Engineer: The target is a DsbA family oxidoreductase from Sporomusaceae.

Target sequence: MRRSLRVVFDFACPYCYLLWGYVQELRRTAPVQLEWLPWEINPDLTLAGKVLQPGASGVSQPDQLGASLGLVPSARTVLSNTHQALAALEFAKDHGQGDAWLDAVFPAHFVDGQDIGQLPVLLQLAQEIGFDVQELEAALQAGRYDQRLLDNEAYCQEHQIEWVPTVLWGQEKLLEGVISFSVFKDTLKTLF

Starting minibinder: GVKELIERLKKKANELSKSEKEVRYQLMFAAQYKKDPEILEELLEMAEAGELDPEKIQAVIDQ

Analyst: Every structure and every effect on binding discussed here is a computed prediction, not a measurement.

Engineer: Take Y25S+I61L. Binder Y25, in helix 2, lies against target Y15, W163 and G177 and hydrogen-bonds to the V164 backbone; binder I61 grazes target Q61. Would this be expected to raise or lower binding relative to the start?

Analyst: Lower it sharply, most likely, and the variant cannot be placed reliably. Serine probably leaves the tyrosine's aromatic niche empty, though I61L may contribute. The starting design remains the incumbent, the best so far.

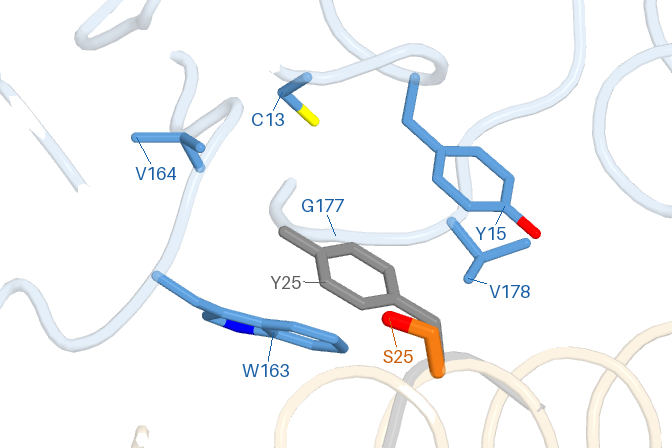
Y25S laid onto the earlier pose near target Y15, W163 and V164, with the old side chain gray, the new orange and target residues blue. Each close-up shows one of several predicted models, with close polar atoms joined by dashes; the description keeps to bonds found in a majority of the models.

Engineer: In E20L+A49S+L52K+Q58E, only Q58, in helix 4, starts with steady contacts: it touches target S57 and G58 and hydrogen-bonds to Q61. Does the variant retain, exceed or fall short of the incumbent's binding?

Analyst: It is predicted to exceed it, so all four mutations carry forward. E58 hydrogen-bonds to target S60 and the G58 backbone, while binder N14 gains target W163 and binder K18 gains E162. No single mutation can be credited.

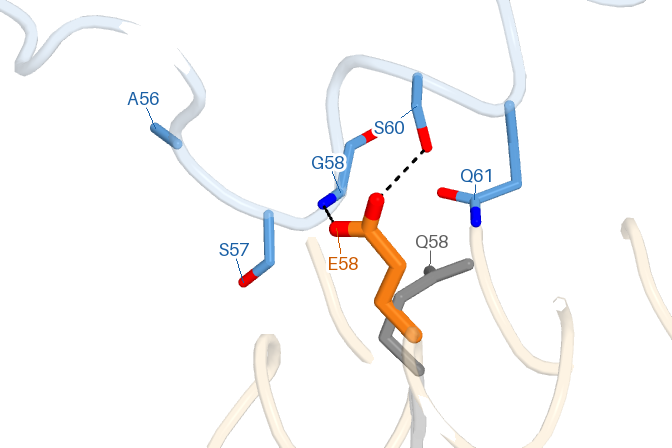
Q58E beside target S57, G58, S60 and Q61.

Engineer: Binder K21, in helix 2, touches target I41 and hydrogen-bonds to N42. Is binding preserved, improved or reduced following K21Y?

Analyst: Improved, by prediction, and Y21 stays. The ring gives up the hydrogen bond but covers target C13, P14 and I41. That largely nonpolar patch probably suits an aromatic better than a charged lysine.

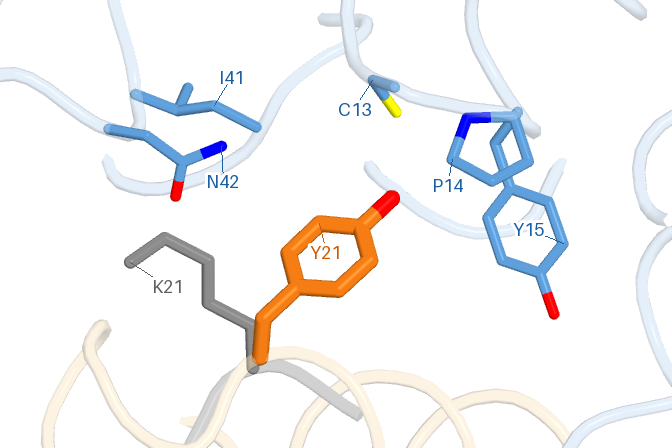
K21Y with target C13, P14, I41 and N42.

Engineer: Y25M+P54Y replaces Y25, which contacts target Y15, W163, V164 and G177, and P54, which skims target G58 from helix 4. Is this a stronger or weaker binder than the incumbent?

Analyst: Much weaker, as modelled, so it is dropped. Y54 rests on G58. M25 keeps three neighbors but cannot make tyrosine's hydrogen bond to V164, which binder Y21 picks up. Greasy bulk may be insufficient at 25, but P54Y could also be responsible.

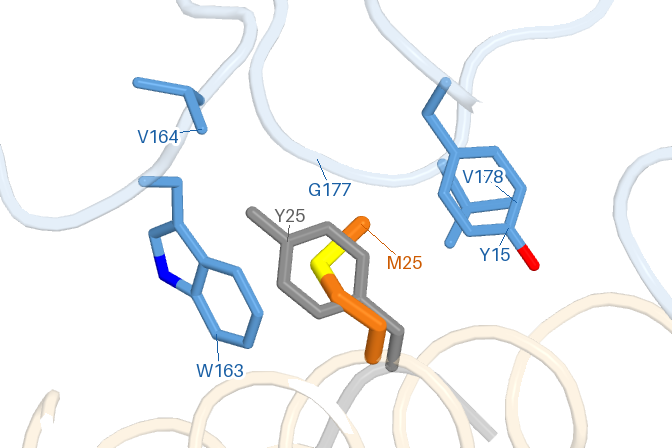
Y25M among target Y15, W163, V164 and G177.

Engineer: Binder E22, in helix 2, only brushes target V59. After E22K, does the binder bind more or less avidly?

Analyst: Far less avidly, the prediction says, so the incumbent stands. K22 skims target A56, S57 and G58, and binder I61 loses target Q61. Such small contact changes don't explain the drop.

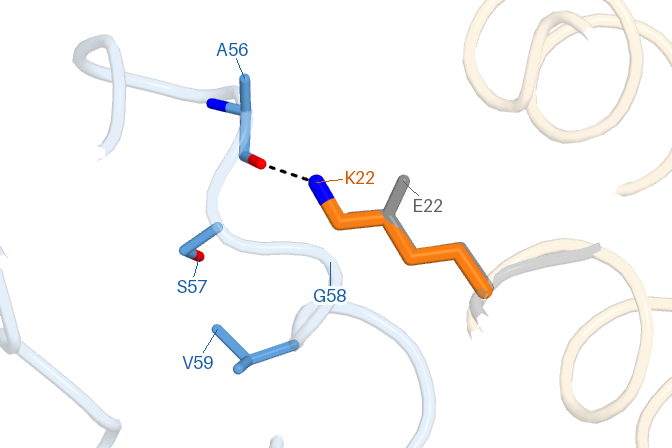
E22K near target A56, S57, G58 and V59.

Engineer: Consider Y33I+E41K. Y33, in helix 2, sits against target L65 and V178; binder E41, in helix 3, has no steady partner. Should this raise or lower binding?

Analyst: Raise it, most likely, and both mutations are kept. I33 holds the same two residues, while K41 still has no lasting contact. A compact aliphatic group may fit that leucine and valine better, though this pair alone cannot show it.

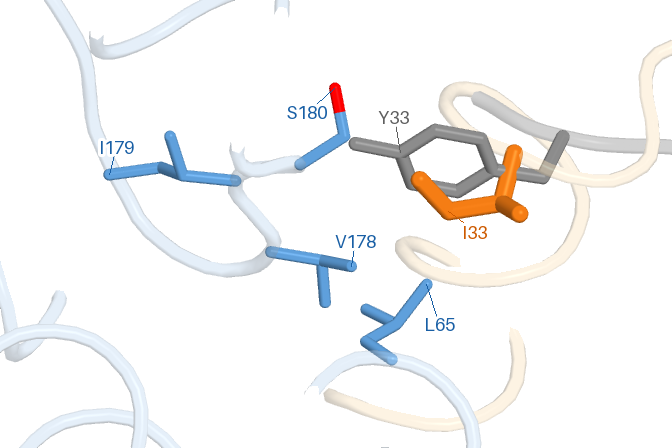
Y33I beside target L65, V178 and S180.

Engineer: Now A13G+R24Q+Y25R+Q32E. Binder A13, R24 and Y25 all touch target W163. R24 also hydrogen-bonds to the E162 backbone, Y25 to the V164 backbone, and Q32 brushes E176 and V178. Does the variant retain, exceed or fall short of the incumbent's binding?

Analyst: It falls far short in the prediction, with no dependable bound arrangement, and is discarded. Changing three neighbors of W163 together plausibly dismantles its surroundings, but the blame cannot be divided.

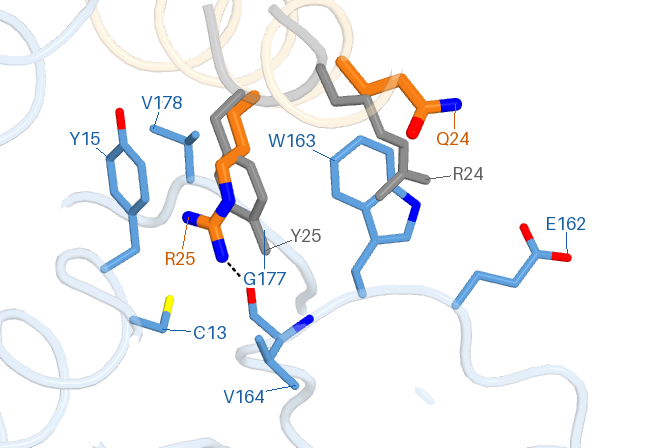
Y25R and R24Q near target Y15, E162, W163 and V164.

Engineer: Binder M28, in helix 2, contacts target W163 and V178. Is binding preserved, improved or reduced following M28F?

Analyst: Predicted binding is reduced, so M28 stays. F28 keeps both partners and adds target E176 and G177, yet touching more does not help. A rigid ring may fit less comfortably than flexible methionine.

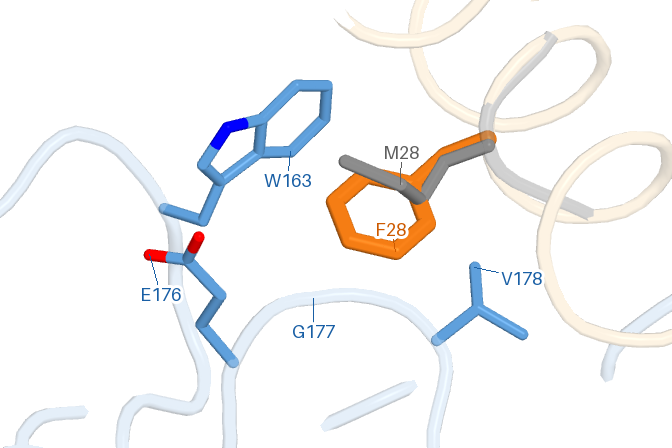
M28F among target W163, E176, G177 and V178.

Engineer: A13V+I33L changes A13, in helix 1 against target W163, and I33, against target L65 and V178. Stronger or weaker than the incumbent?

Analyst: Predicted to be much weaker, with an uncertain binding position; neither mutation is kept. Valine might crowd W163, or leucine's different branching might misfit at 33. The pair leaves that unresolved.

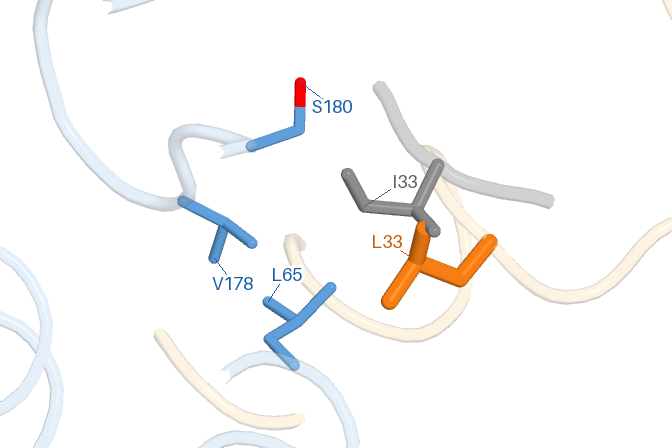
I33L beside target L65, V178 and S180.

Engineer: In N14L+R24I, both original residues touch target W163. Binder N14 hydrogen-bonds to it, and R24 to the target's E162 backbone. Does the variant bind more or less avidly?

Analyst: Far less avidly, it seems: no trustworthy complex is predicted, and the incumbent stands. Neither new side chain can hydrogen-bond, which suggests this edge needs more than hydrophobic cover.

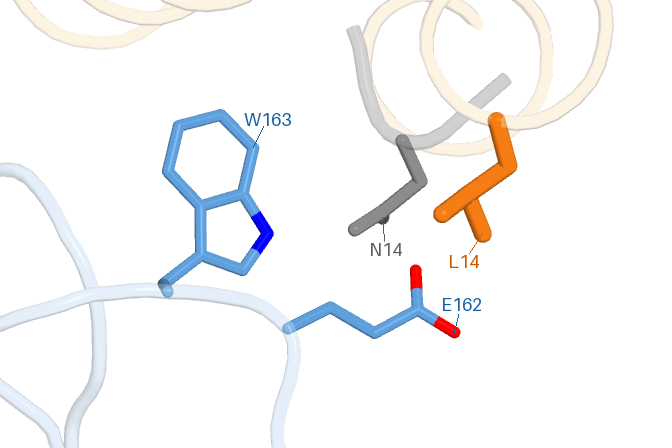
N14L laid onto the earlier pose beside target E162 and W163.

Engineer: Take K18M+E22K. Binder K18, in a loop, lies against target W39 and E162; E22 grazes target A56 and G58. Would you expect higher or lower binding?

Analyst: Higher, most likely, and this becomes the incumbent. M18 settles on target I41, a natural nonpolar partner, and K22 has no steady contact. Binder N14 gains a hydrogen bond to target E162, and binder Q32 bonds to the backbones of E176 and V178. Since E22K alone fared badly earlier, methionine or the combination probably helps.

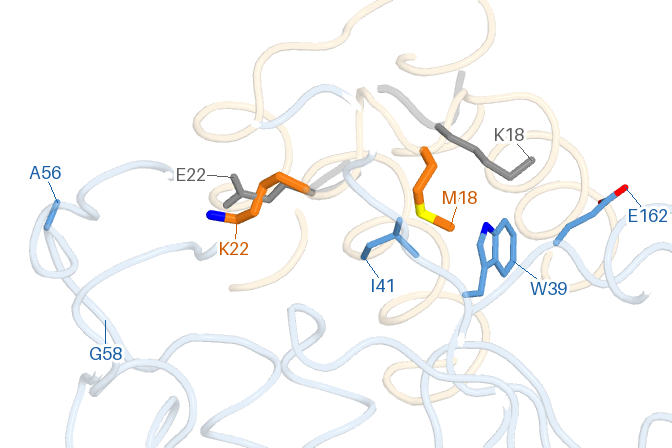
K18M and E22K with target W39, I41, A56, G58 and E162.

Engineer: Next is A13S+M18L+R24E+D62E. A13 touches target W163, M18 touches I41, R24 holds E162 and W163, and D62 skims Q61 and Q64. Does it retain, exceed or fall short of the incumbent's binding?

Analyst: It is predicted to fall far short, without a reliable placement, and is dropped. R24E puts a negative charge near target E162 and removes a hydrogen-bond donor. That is a plausible cause, though it is not isolated.

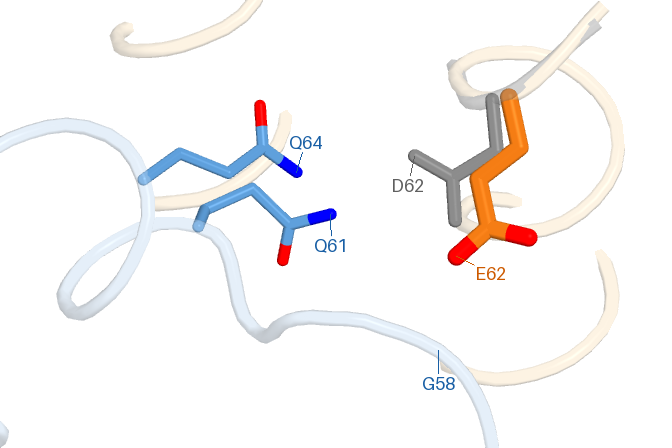
D62E laid onto the earlier pose near target G58, Q61 and Q64.

Engineer: In F29Y+E58S, binder F29 starts against target Q61, Q64, L65 and V178, while E58 brushes S57 and Q61. Is binding preserved, improved or reduced?

Analyst: Reduced, as computed, so the incumbent stays. Y29 hydrogen-bonds to target Q64 but loses L65, and S58 and binder D62 bond to target Q61. The new polar contacts may not repay the lost nonpolar one, though either mutation could be responsible.

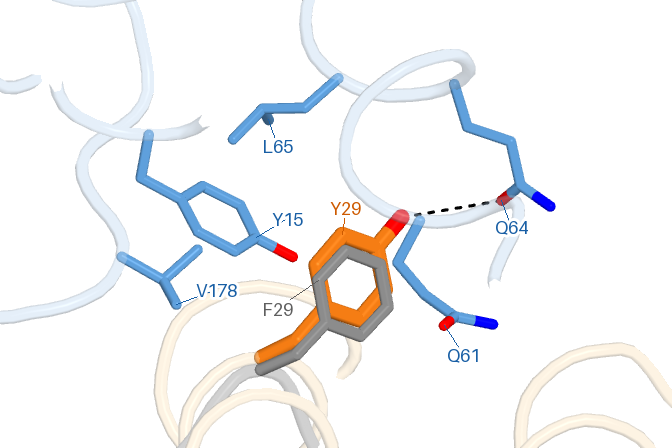
F29Y among target Q61, Q64, L65 and V178.

Engineer: R24K keeps the charge of the arginine that lies on target W163 and bonds to the E162 backbone. Stronger or weaker than the incumbent?

Analyst: Weaker, by prediction, so R24 remains. K24 still touches W163, but the backbone hydrogen bond goes, as does binder N14's bond to E162. Arginine's reach and flat, donor-rich tip seem to matter beyond its charge.

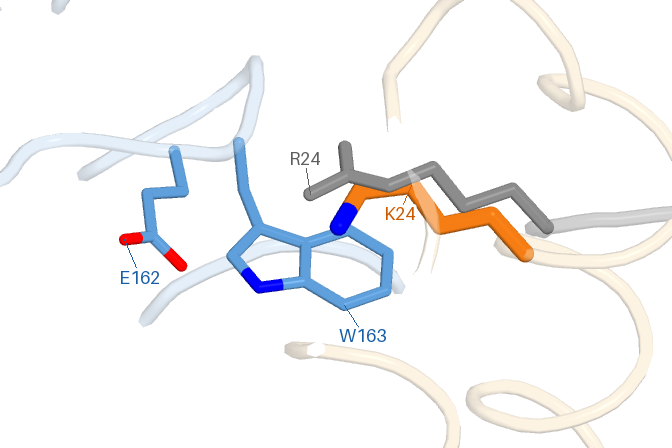
R24K beside target E162 and W163.

Engineer: I33Y restores tyrosine where isoleucine contacts target L65 and V178. Does the binder bind more or less avidly?

Analyst: Much less avidly in the prediction, and I33 stays. Y33 hydrogen-bonds to the backbones of target V178 and S180 but leaves L65, and binder Q32 loses its bond to target E176. This supports a compact nonpolar fit at 33 over extra hydrogen bonds.

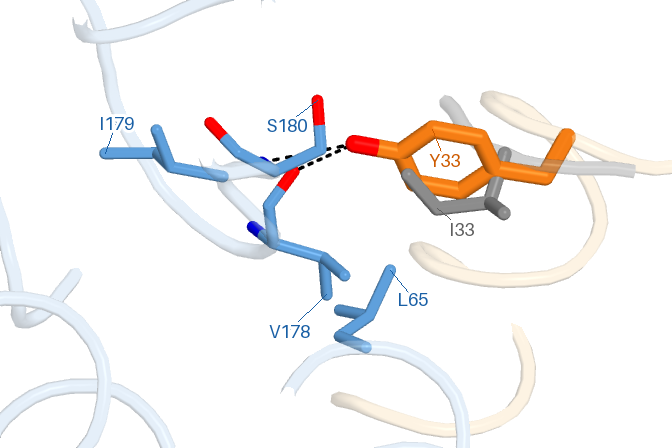
I33Y with target L65, V178 and S180.

Engineer: R24I by itself replaces the arginine engaging target W163 and the E162 backbone. Should that raise or lower binding?

Analyst: Lower it greatly, most likely; the bound position becomes uncertain, and the mutation is dropped. Short, branched isoleucine offers neither reach nor a donor. This loss could account for the N14L+R24I result without implicating N14L.

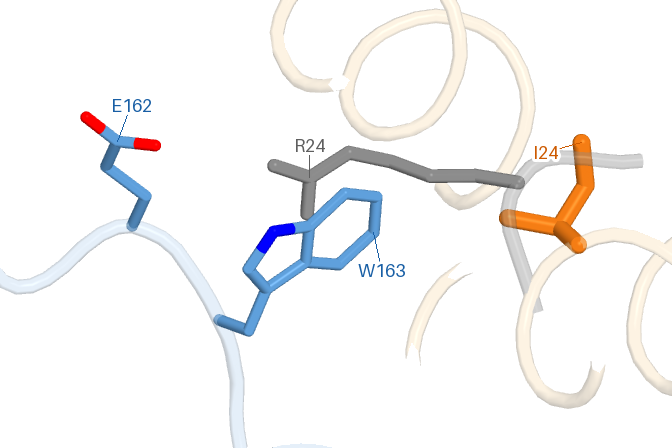
R24I beside target E162 and W163.

Engineer: M28L swaps the methionine touching target W163 and V178 for another aliphatic residue. Does it retain, exceed or fall short of the incumbent's binding?

Analyst: It falls far short, as modelled, so M28 stays. L28 keeps both partners and adds G177, but binder Y21 loses target C13 and binder Q32 no longer rests against V178. Together with M28F, this suggests the site prefers a slender, unbranched chain.

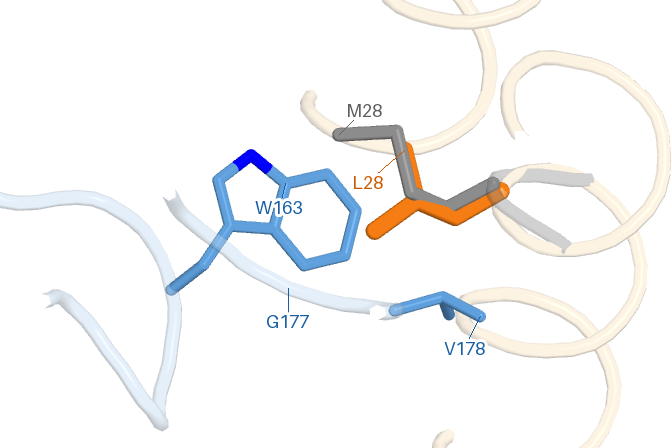
M28L among target W163, G177 and V178.

Engineer: Binder K41, in helix 3, has no steady target contact. Is binding preserved, improved or reduced following K41E?

Analyst: Preserved, by prediction, and the incumbent keeps K41. E41 has no steady partner either, so charge here seems unimportant. Alongside I33Y, this points to Y33I as the source of the earlier paired gain.

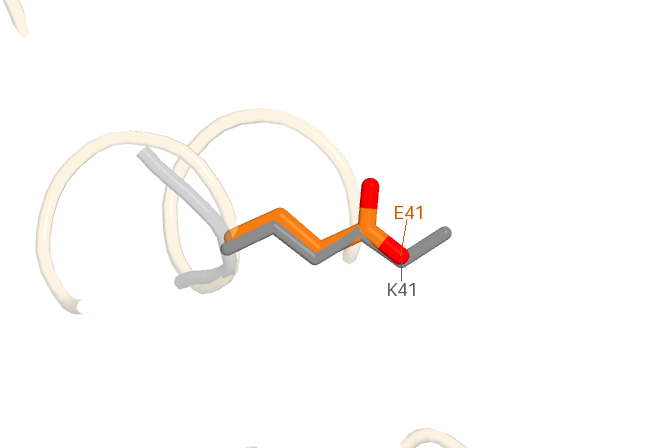
K41E, with no target residue close enough to be drawn.

Engineer: Which design is best overall, and what does this target want?

Analyst: The incumbent, carrying K18M+E20L+K21Y+E22K+Y33I+E41K+A49S+L52K+Q58E. It is predicted to bind far better than the start, with a confidently modelled interface.

Final sequence: GVKELIERLKKKANELSMSLYKVRYQLMFAAQIKKDPEILKELLEMAESGEKDPEKIEAVIDQ

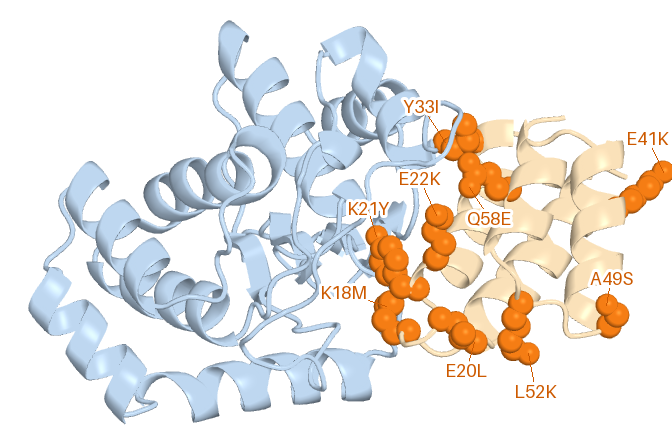
The final complex, with the target pale blue, the binder pale orange and side chains that differ from the start as orange spheres.

Analyst: The predictions favor an interface carried by binder helix 2. Around target W163, they favor arginine at 24, bonding to the E162 backbone, and flexible methionine at 28. Tyrosine at 21 suits the target's C13, P14 and I41 patch, and isoleucine at 33 suits L65 and V178.

Support is less direct for positions changed only in combination: tyrosine at 25 reaching the target's V164 backbone, phenylalanine at 29 against L65 and V178, methionine at 18 against I41, small alanine at 13 beside W163, and the hydrogen bonds from binder N14 and Q32.

The predictions argue against replacing arginine at 24, even with lysine, against a ring or branch at 28, and against tyrosine at 33. Lysine at 22 is favored only alongside methionine at 18. Above all, they favor close side-chain fit and backbone hydrogen bonds around target W163 over simply adding contacts.